The target is FC27_GL000006, a UPF0342 family protein from Lactobacillaceae. The site is mostly helical, with a few hydrophobic side chains among many polar and charged ones, and the binder is an antibody Fv.

Target: MNIYDSANKLEQDLRASTEVSDLKLAFEAVKANDLAYKLFDKVQNEQFALQQKQMQGQEITDDDVEQMHKLTDQLQNFQEITNLMEKEKKVDSMMQELNKIISKPIAEIYQC

Starting Fv: VH: EVTLKESGPALVKPTQTLTLTCTFSGFSLNVESVPFGWIRQPPGKALEWLANIYAGDRKKYNPSLKNRLTISKDTSKNQVVLTMTNMDPVDTATYYCARIKNGALAVWGQGTMVTVSS VL: DIQMTQSPSSLSASVGDRVTITCLASEDIYGFLAWYQQKPGKAPKLLIYAADYLESGVPSRFSGSGSGTDYTLTISSLQPEDFATYYCQQSFSTPWTFGGGTKVEIK

Structure prediction before any mutation:
């Protein structure tokens, strides 16, 4: 048994977890709402576009920021999206705890 | 089947406060999360948005009327209530409540005509 | 505030005609556009939501299109019951705003 067999078992346990299952159901609810899904997709594309501008050294303008704020403000008007965000937070919290557990033996080496 | 009905006074004197009630029915689940809006239409003129109420008691008002409007929802009574202070003859209009779905005013009440006159 | 400029303000058409109504937003509304039909003495009725989705129970001769600032309602073959006033409305930013309306009359 090696550490990669344990990682594959963890992956299967994550797949079966309540947190990941709830996230999947929440995203399906967003996809079932036509305008919510359009908004979610548009927000992701605009976030990606702004990241590309920064990586290329282009200035993020005041207009870019205002447009993104208007677009993201719309997210809170859709309960499907706010529920998705709630489930994302729970998964993120679980992933942070798993990372803490996995990294512990390496972190302990550097403790004086 | 979702239905909405507005009720309130047909005649209001200038400076008085208007209170309109929207009674809704036909929802099977989770009416707490259902957003509603109020819209008005002066005789022979275009539609004007007044206010929305969303889940979590989150409210949005037309800024041209912001200090005059209050919107609330009482799910125990199946009601959405709009209060508008300091009425003026220019506020004479048909007032509609509507159910919001997919970013649109999907179901409208029949409307109630409010006349503001001495 | 987002201004909605609707054109034409009125038109005359015959039964069977293809009718096109346009709506121009003063800034991008990202497809947050609805079309309503209103007959005299009646509440508006939703036809199209999210720019191009047909509301349940609305005849397929109605269609919406457009993106960005430019949106269009099309009636492919006008019927007698379609003579009404039509409004566009943006729901991207508060205040929600309506176009001035298009009155479709029988020729």
């Amino acid at each position: 048994m090696n550490i990669y067999d344990s990682a594959n078992k963890l992956e299967q346990d994550l797949r079966a977890s309540t947190e990941v299952s709830d996230l999947k159901l929440a995203f399906e609810a967003v996809k079932a709402n036509d305008l919510a899904y359009k908004l979610f997709d548009k927000v992701q594309n605009e976030q990606f576009a702004l990241q590309q501008k920064q990586m290329q050294g282009q200035e993020i303008t005041d207009d870019d920021v205002e447009q993104m704020h208007k677009l993201t403000d719309q997210l809170q008007n859709f309960q499907e999206i706010t529920n998705l965000m709630e489930k994302e937070k729970k998964v993120d919290s679980m992933m942070q705890e798993l990372n803490k557990i996995i990294s512990k033996p390496i972190a302990e080496i550097y403790q004086c | 089947e979702v239905t909405l009905k507005e009720s309130g006074p047909a005649l209001v004197k200038p400076t008085q406060t208007l209170t309109l009630t929207c009674t809704f029915s036909g929802f099977s689940l989770n009416v707490e999360s259902v957003p509603f809006g109020w819209i008005r239409q002066p005789p022979g003129k275009a539609l004007e948005w007044l206010a929305n109420i969303y889940a979590g008691d989150r409210k949005k008002y037309n800024p041209s009327l912001k200090n005059r409007l209050t919107i609330s929802k009482d799910t125990s009574k199946n009601q959405v209530v709009l209060t508008m202070t300091n009425m003026d003859p220019v506020d004479t209009a048909t007032y509609y409540c509507a159910r919001i779905k997919n970013g649109a005013l999907a179901v409208w009440g029949q409307g109630t005509m409010v006349t503001v006159s001495s | 505030d987002i201004q909605m400029t609707q054109s034409p303000s009125s038109l005359s058409a015959s039964v069977g005609d293809r009718v096109t109504i346009t709506c121009l937003a003063s800034e991008d509304i990202y497809g947050f556009l609805a079309w309503y039909q209103q007959k005299p003495g009646k509440a508006p009725k939703l036809l199209i939501y999210a720019a191009d989705y047909l509301e349940s129970g609305v005849p397929s001769r109605f269609s919406g299109s457009g993106s960005g600032t430019d949106y269009t309602l099309t009636i492919s073959s006008l019927q007698p019951e379609d003579f009404a006033t039509y409004y566009c409305q943006q729901s991207f930013s508060t205040p929600w705003t309506f176009g001035g309306g298009t009155k479709v009359e029988i020729k």

All structures here are modeled, so every effect on binding is a prediction, not a measurement. Numbering is sequential along each chain. Binder residues are marked heavy or light, and unmarked residues are the target's. Each mutant is built on and compared with the reference, the best design so far.

## Mutant 1

In heavy S33->K + heavy N102->L, the original serine grazes Q79 and the asparagine grazes N33, D34 and L35. The mutant ranks lower. It cannot be placed reliably on the target, so contacts offer no explanation.

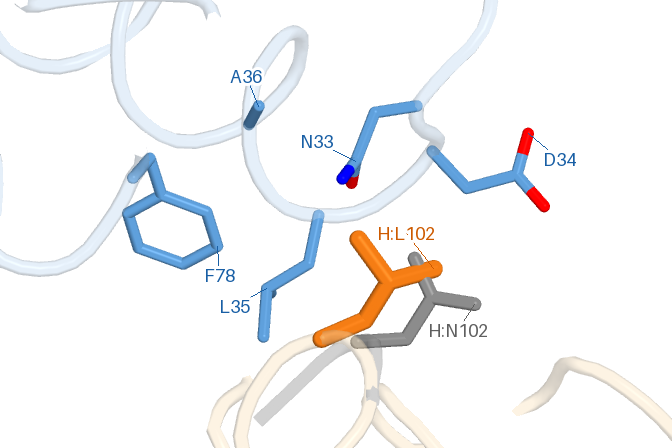
Heavy N102->L, overlaid on the earlier pose near N33, D34 and L35, with the old side chain gray, the new one orange and target residues blue. Dashes in these pictures mark polar contacts in a single prediction; the description keeps to bonds found in a majority of the models.

## Mutant 2

Heavy S33->A changes only the serine beside Q79. Predicted affinity is about the same, so the reference stays. Alanine rests against Q79, and the hydroxyl appears dispensable.

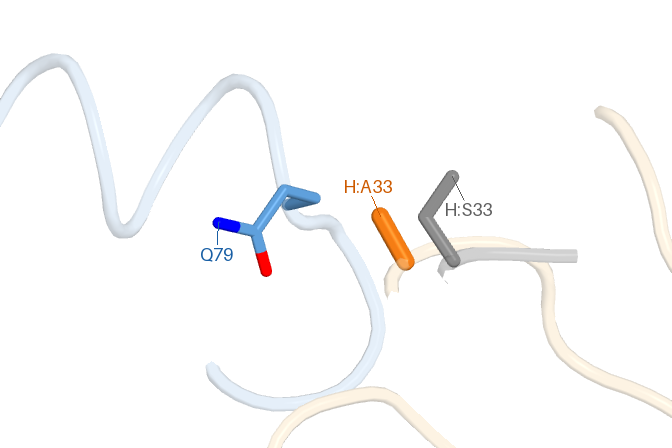
Heavy S33->A beside Q79.

## Mutant 3

Next is heavy N30->E + heavy R58->L + heavy N102->I. Heavy N30 has no lasting contact, heavy R58 lies against Q76 and hydrogen-bonds to N77, and heavy N102 brushes N33, D34 and L35. The calculation strongly disfavors this mutant and gives no dependable pose. Losing polar groups may hurt, but the three replacements cannot be separated.

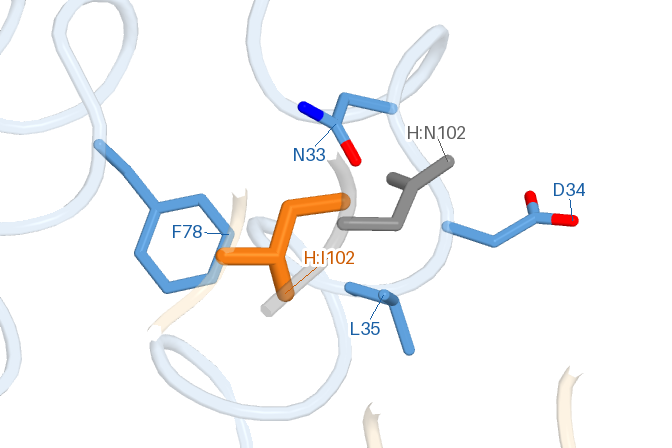
Heavy N102->I near N33, D34, L35 and F78.

## Mutant 4

Heavy S33->H puts a ring where serine just reaches Q79. The ranking hardly moves. Histidine packs against Q79 as alanine does, which suggests this contact is worth little.

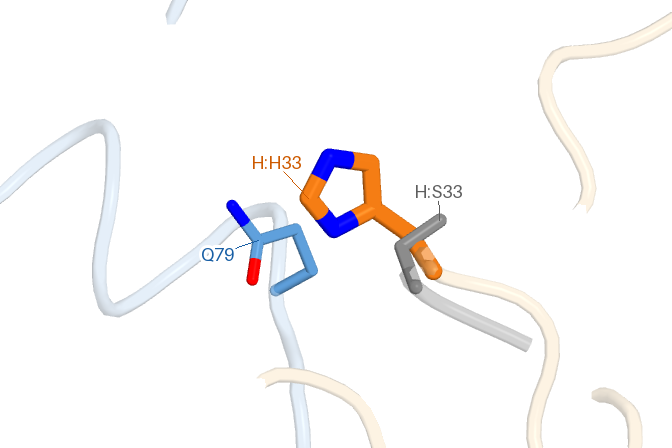
Heavy S33->H next to Q79.

## Mutant 5

Heavy P35->L + heavy G103->A replaces a proline with no stable contact and a glycine that skims target L35. Predicted affinity is much higher, and this becomes the reference.

The pose shifts. Leucine meets N77, while alanine packs against N77 and F78 and forms a backbone-to-backbone hydrogen bond with N77. Heavy Y54 gains a hydrogen bond to N77 and heavy R99 one to Q79, although heavy R58 and light Y30 lose contacts. A closer fit around N77 probably helps, but this mutant cannot assign the credit.

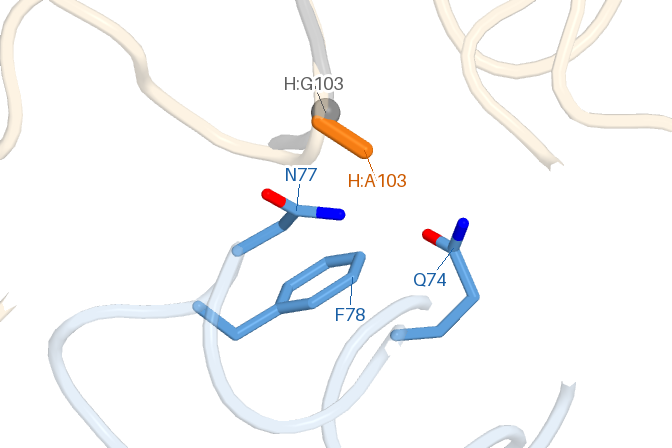
Heavy G103->A near Q74, N77 and F78, with the old binder overlaid on the new pose.

## Mutant 6

Light F32->W enlarges a CDR-L1 ring that now lies against Q74 and F78. The result is a better predicted binder and is carried forward. Tryptophan keeps both contacts and adds target L35 and L39. Its broader ring likely covers this hydrophobic patch more fully, outweighing the hydrogen bond lost between heavy Y54 and N77.

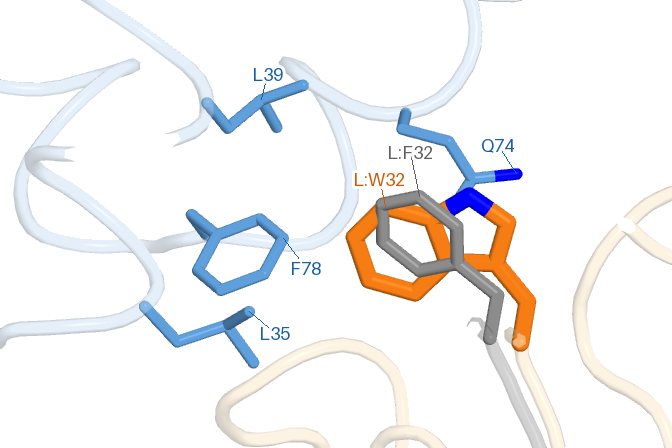
Light F32->W with L35, L39, Q74 and F78.

## Mutant 7

In heavy S33->L + light Y30->D, the serine lightly touches Q79 and T82, while the tyrosine packs and hydrogen-bonds with K70. The mutant ranks about level and is not kept. Leucine reaches N83 and aspartate forms a salt bridge with K42. These gains may be offset by losing the tyrosine's K70 contacts and the packing of heavy L35 against F78.

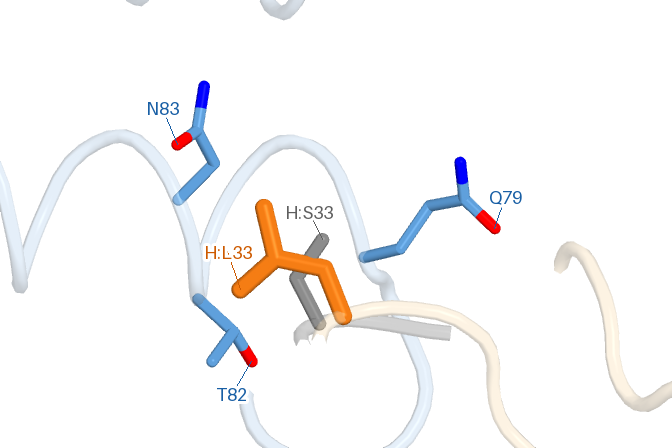
Heavy S33->L near Q79, T82 and N83.

## Mutant 8

Heavy S33->D + heavy A103->G + light W32->F alters the serine near Q79 and T82, the alanine on N77 and F78, and the tryptophan on the hydrophobic patch. Predicted affinity is far lower.

Glycine keeps the backbone bond but loses the packing, and phenylalanine contacts only L39 and Q74. Aspartate meets Q79 but sits close to the similarly charged E86. Reduced packing and repulsion could both contribute.

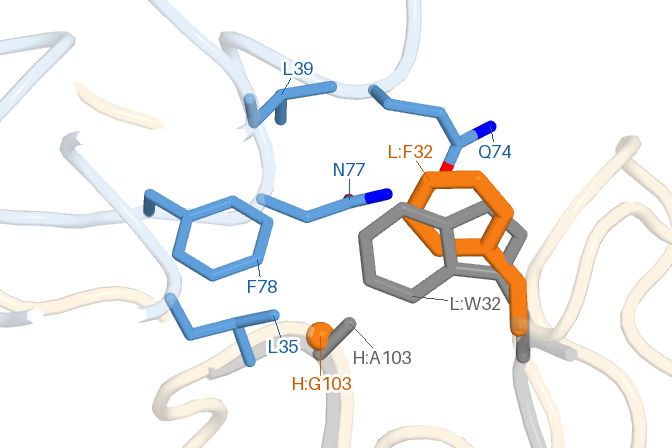
Light W32->F and heavy A103->G with L35, L39, Q74, N77 and F78.

## Mutant 9

Heavy S33->L + heavy L35->P + light Y30->D replaces the serine near Q79 and T82, the leucine on N77 and F78, and the tyrosine on K70. This ranks higher and becomes the reference.

Heavy L33 packs against T82 and N83, light D30 pairs with K42, and the proline only brushes Q76. At N77, heavy Y54 regains its hydrogen bond and heavy I100 adds packing, while heavy A103 loses its backbone bond. Only the proline distinguishes this from mutant 7, so it is preferred in this background, perhaps because it lets neighboring loops settle differently.

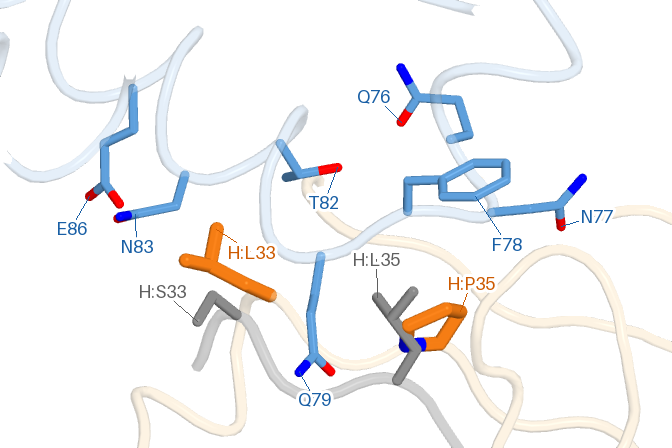
Heavy S33->L and heavy L35->P with Q76, N77, F78, T82 and N83.

## Mutant 10

Heavy N102->R replaces a CDR-H3 asparagine that now hydrogen-bonds to N33, rests on F78 and shares a backbone bond with N77. It is a poorer predicted binder. Arginine gains a salt bridge with E80, but the N33 hydrogen bond disappears and heavy A103 comes off F78. The compact amide seems to fit better.

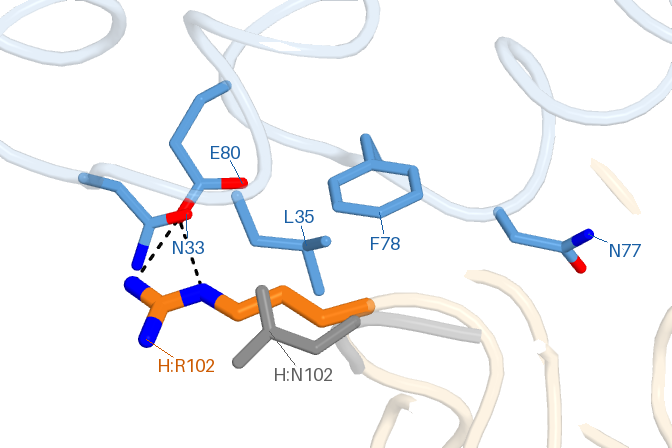
Heavy N102->R with N33, N77, F78 and E80.

## Mutant 11

Heavy V34->L + heavy R99->F changes two neighbors of Q79: the valine grazes it and the arginine hydrogen-bonds to it. The calculation shows no clear preference, leaving the reference in place. Both new side chains only skim Q79. That hydrogen bond may matter little, or new contacts from heavy L33 to E86 and heavy A103 to N77 may compensate.

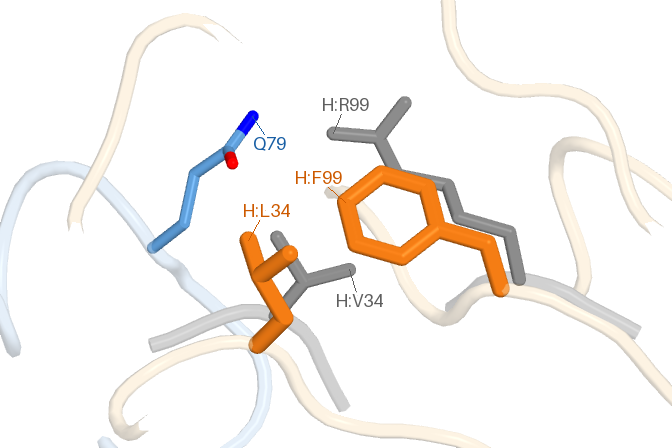
Heavy R99->F and heavy V34->L around Q79.

## Mutant 12

Heavy A103->F puts an aromatic ring where a methyl group meets N77 and F78. It ranks far lower. Phenylalanine adds Q74, but light W32 loses L39 and Q74, and heavy I100 loses N77. The ring apparently crowds out its neighbors' contacts.

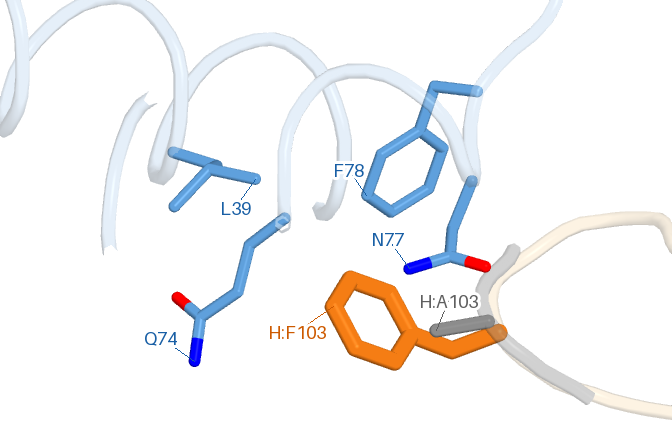
Heavy A103->F with L39, Q74, N77 and F78.

## Mutant 13

In heavy I100->T + light W32->N + light A50->E, the isoleucine contacts N77, the tryptophan covers the hydrophobic patch, and the alanine touches target L35. Predicted affinity is lower. Glutamate still meets that leucine, but threonine has no persistent contact and asparagine only grazes Q74. Two hydrogen bonds to N77 also go. Lost nonpolar packing is a plausible cause, though no replacement is isolated.

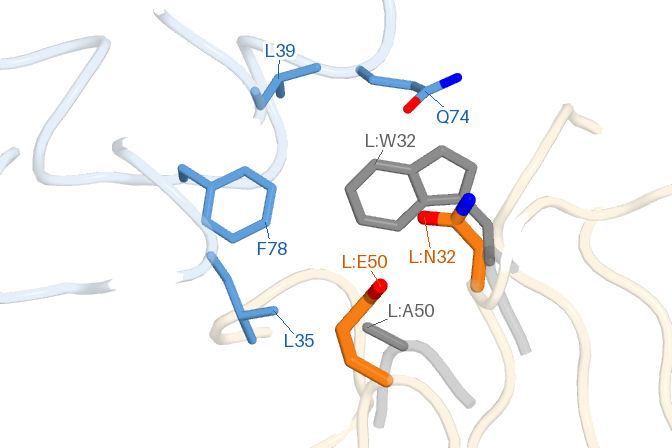
Light W32->N and light A50->E with L35, L39, Q74 and F78.

## Mutant 14

Heavy L29->S shortens a side chain lying against Q79. Predicted affinity is essentially unchanged, and leucine stays. Serine hydrogen-bonds to Q79 instead, so this glutamine seems to accept either kind of partner.

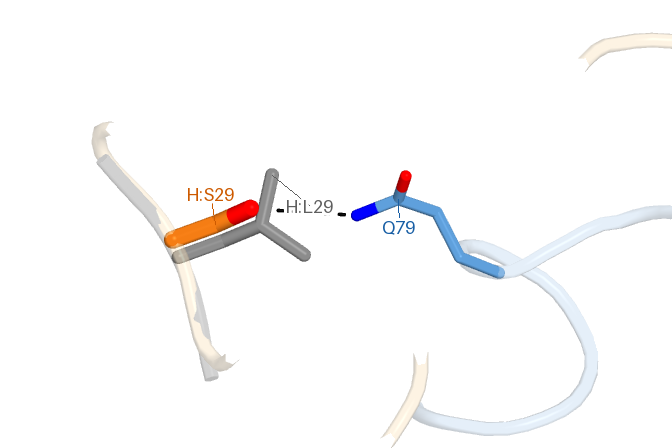
Heavy L29->S beside Q79.

## Mutant 15

Light W32->S + light Y53->W replaces the tryptophan on the patch and a tyrosine that packs against D34 and L35 while hydrogen-bonding to D34 and K38. The calculation disfavors the pair. Serine scarcely reaches Q74, and the new tryptophan keeps the tyrosine's packing without its hydrogen bonds. Either loss could explain the drop.

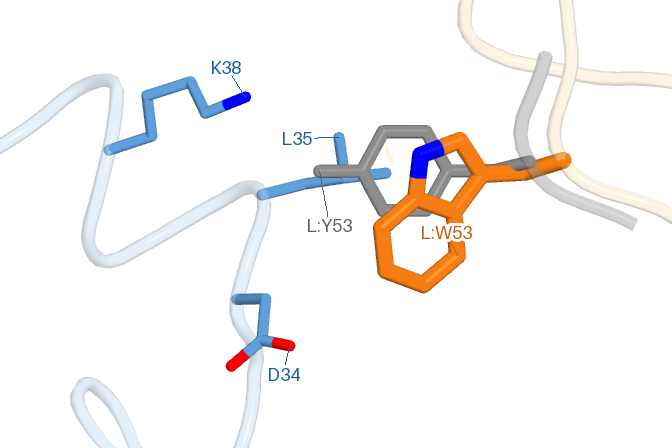
Light Y53->W with D34, L35 and K38.

## Mutant 16

Heavy V34->S + light W32->F changes a valine grazing Q79 and the tryptophan on L35, L39, Q74 and F78. This is a much poorer predicted binder. Serine makes no steady contact, phenylalanine misses L39, heavy L33 leaves T82, and light Y53 loses its bond to K38. Mutant 6 suggests the smaller ring is partly responsible, but losing valine may also unsettle CDR-H1.

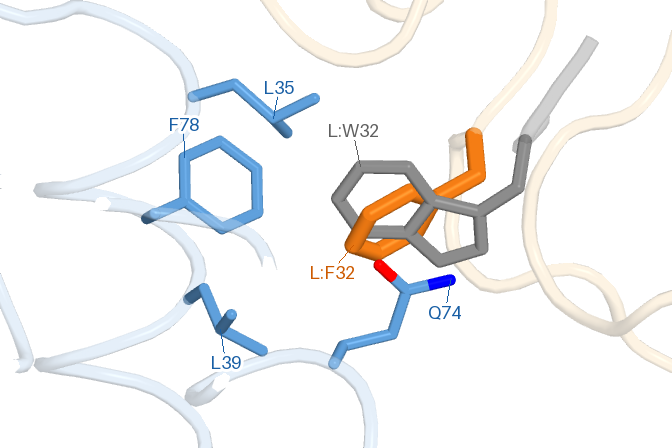
Light W32->F with L35, L39, Q74 and F78.

## Mutant 17

Heavy R99->Y + light D30->G + light F92->Y involves the hydrogen bond to Q79, the salt bridge to K42 and packing against K70, respectively. It ranks about even with the reference, which stays. The tyrosines preserve their predecessors' contacts, while glycine gives up the bridge. Either that bridge contributes little, or a regained backbone bond between heavy A103 and N77 balances it.

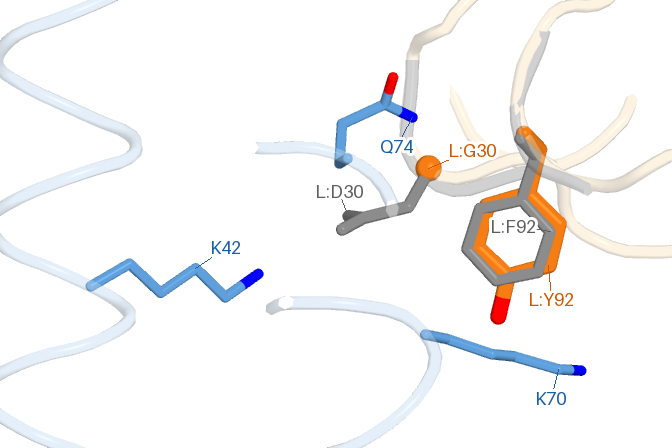
Light F92->Y and light D30->G with K42, K70 and Q74.

## Mutant 18

In heavy Y54->T + heavy A103->V, the tyrosine contacts Q76 and N77, hydrogen-bonding to the latter, and the alanine sits against N77 and F78. Predicted affinity is much lower. Threonine keeps only Q76. Valine retains alanine's contacts, but heavy N102 loses its backbone bond and light W32 loses L39. Crowding by valine and removal of the tyrosine are both plausible causes.

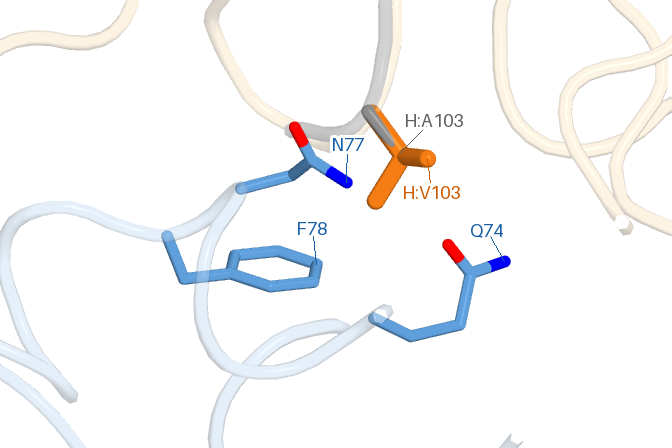
Heavy A103->V with Q74, N77 and F78.

## What the predictions favor

The best design is mutant 9, which ranks far higher than the start and has a confidently modeled interface. Its net changes are heavy S33->L + heavy G103->A + light Y30->D + light F32->W.

Final Fv: VH: EVTLKESGPALVKPTQTLTLTCTFSGFSLNVELVPFGWIRQPPGKALEWLANIYAGDRKKYNPSLKNRLTISKDTSKNQVVLTMTNMDPVDTATYYCARIKNAALAVWGQGTMVTVSS VL: DIQMTQSPSSLSASVGDRVTITCLASEDIDGWLAWYQQKPGKAPKLLIYAADYLESGVPSRFSGSGSGTDYTLTISSLQPEDFATYYCQQSFSTPWTFGGGTKVEIK

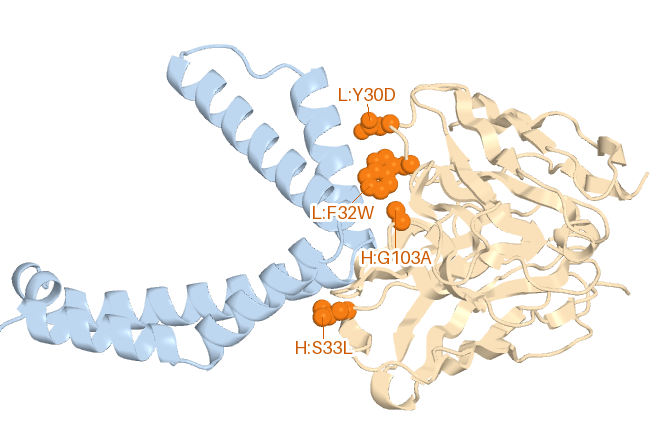
The final complex, with the target pale blue, the binder pale orange and side chains that differ from the start as orange spheres.

The predictions favor tryptophan at light 32, spanning L35, L39, Q74 and F78, and a snug fit around N77. Alanine suits heavy 103, where glycine offers less packing and larger residues appear to displace neighbors. Asparagine at heavy 102, tyrosine at heavy 54 and isoleucine at heavy 100 complete that fit, while tyrosine at light 53 supplies hydrogen bonds to D34 and K38. Proline is favored over leucine at heavy 35 when heavy L33 and light D30 are present.

Heavy 29, 33 and 99 and light 30 are more tolerant, though an acid at heavy 33, near E86, is suspect. Above all, the calculations argue against shrinking light 32, adding bulk at heavy 103, or giving up the close fit of heavy N102 for an extra salt bridge.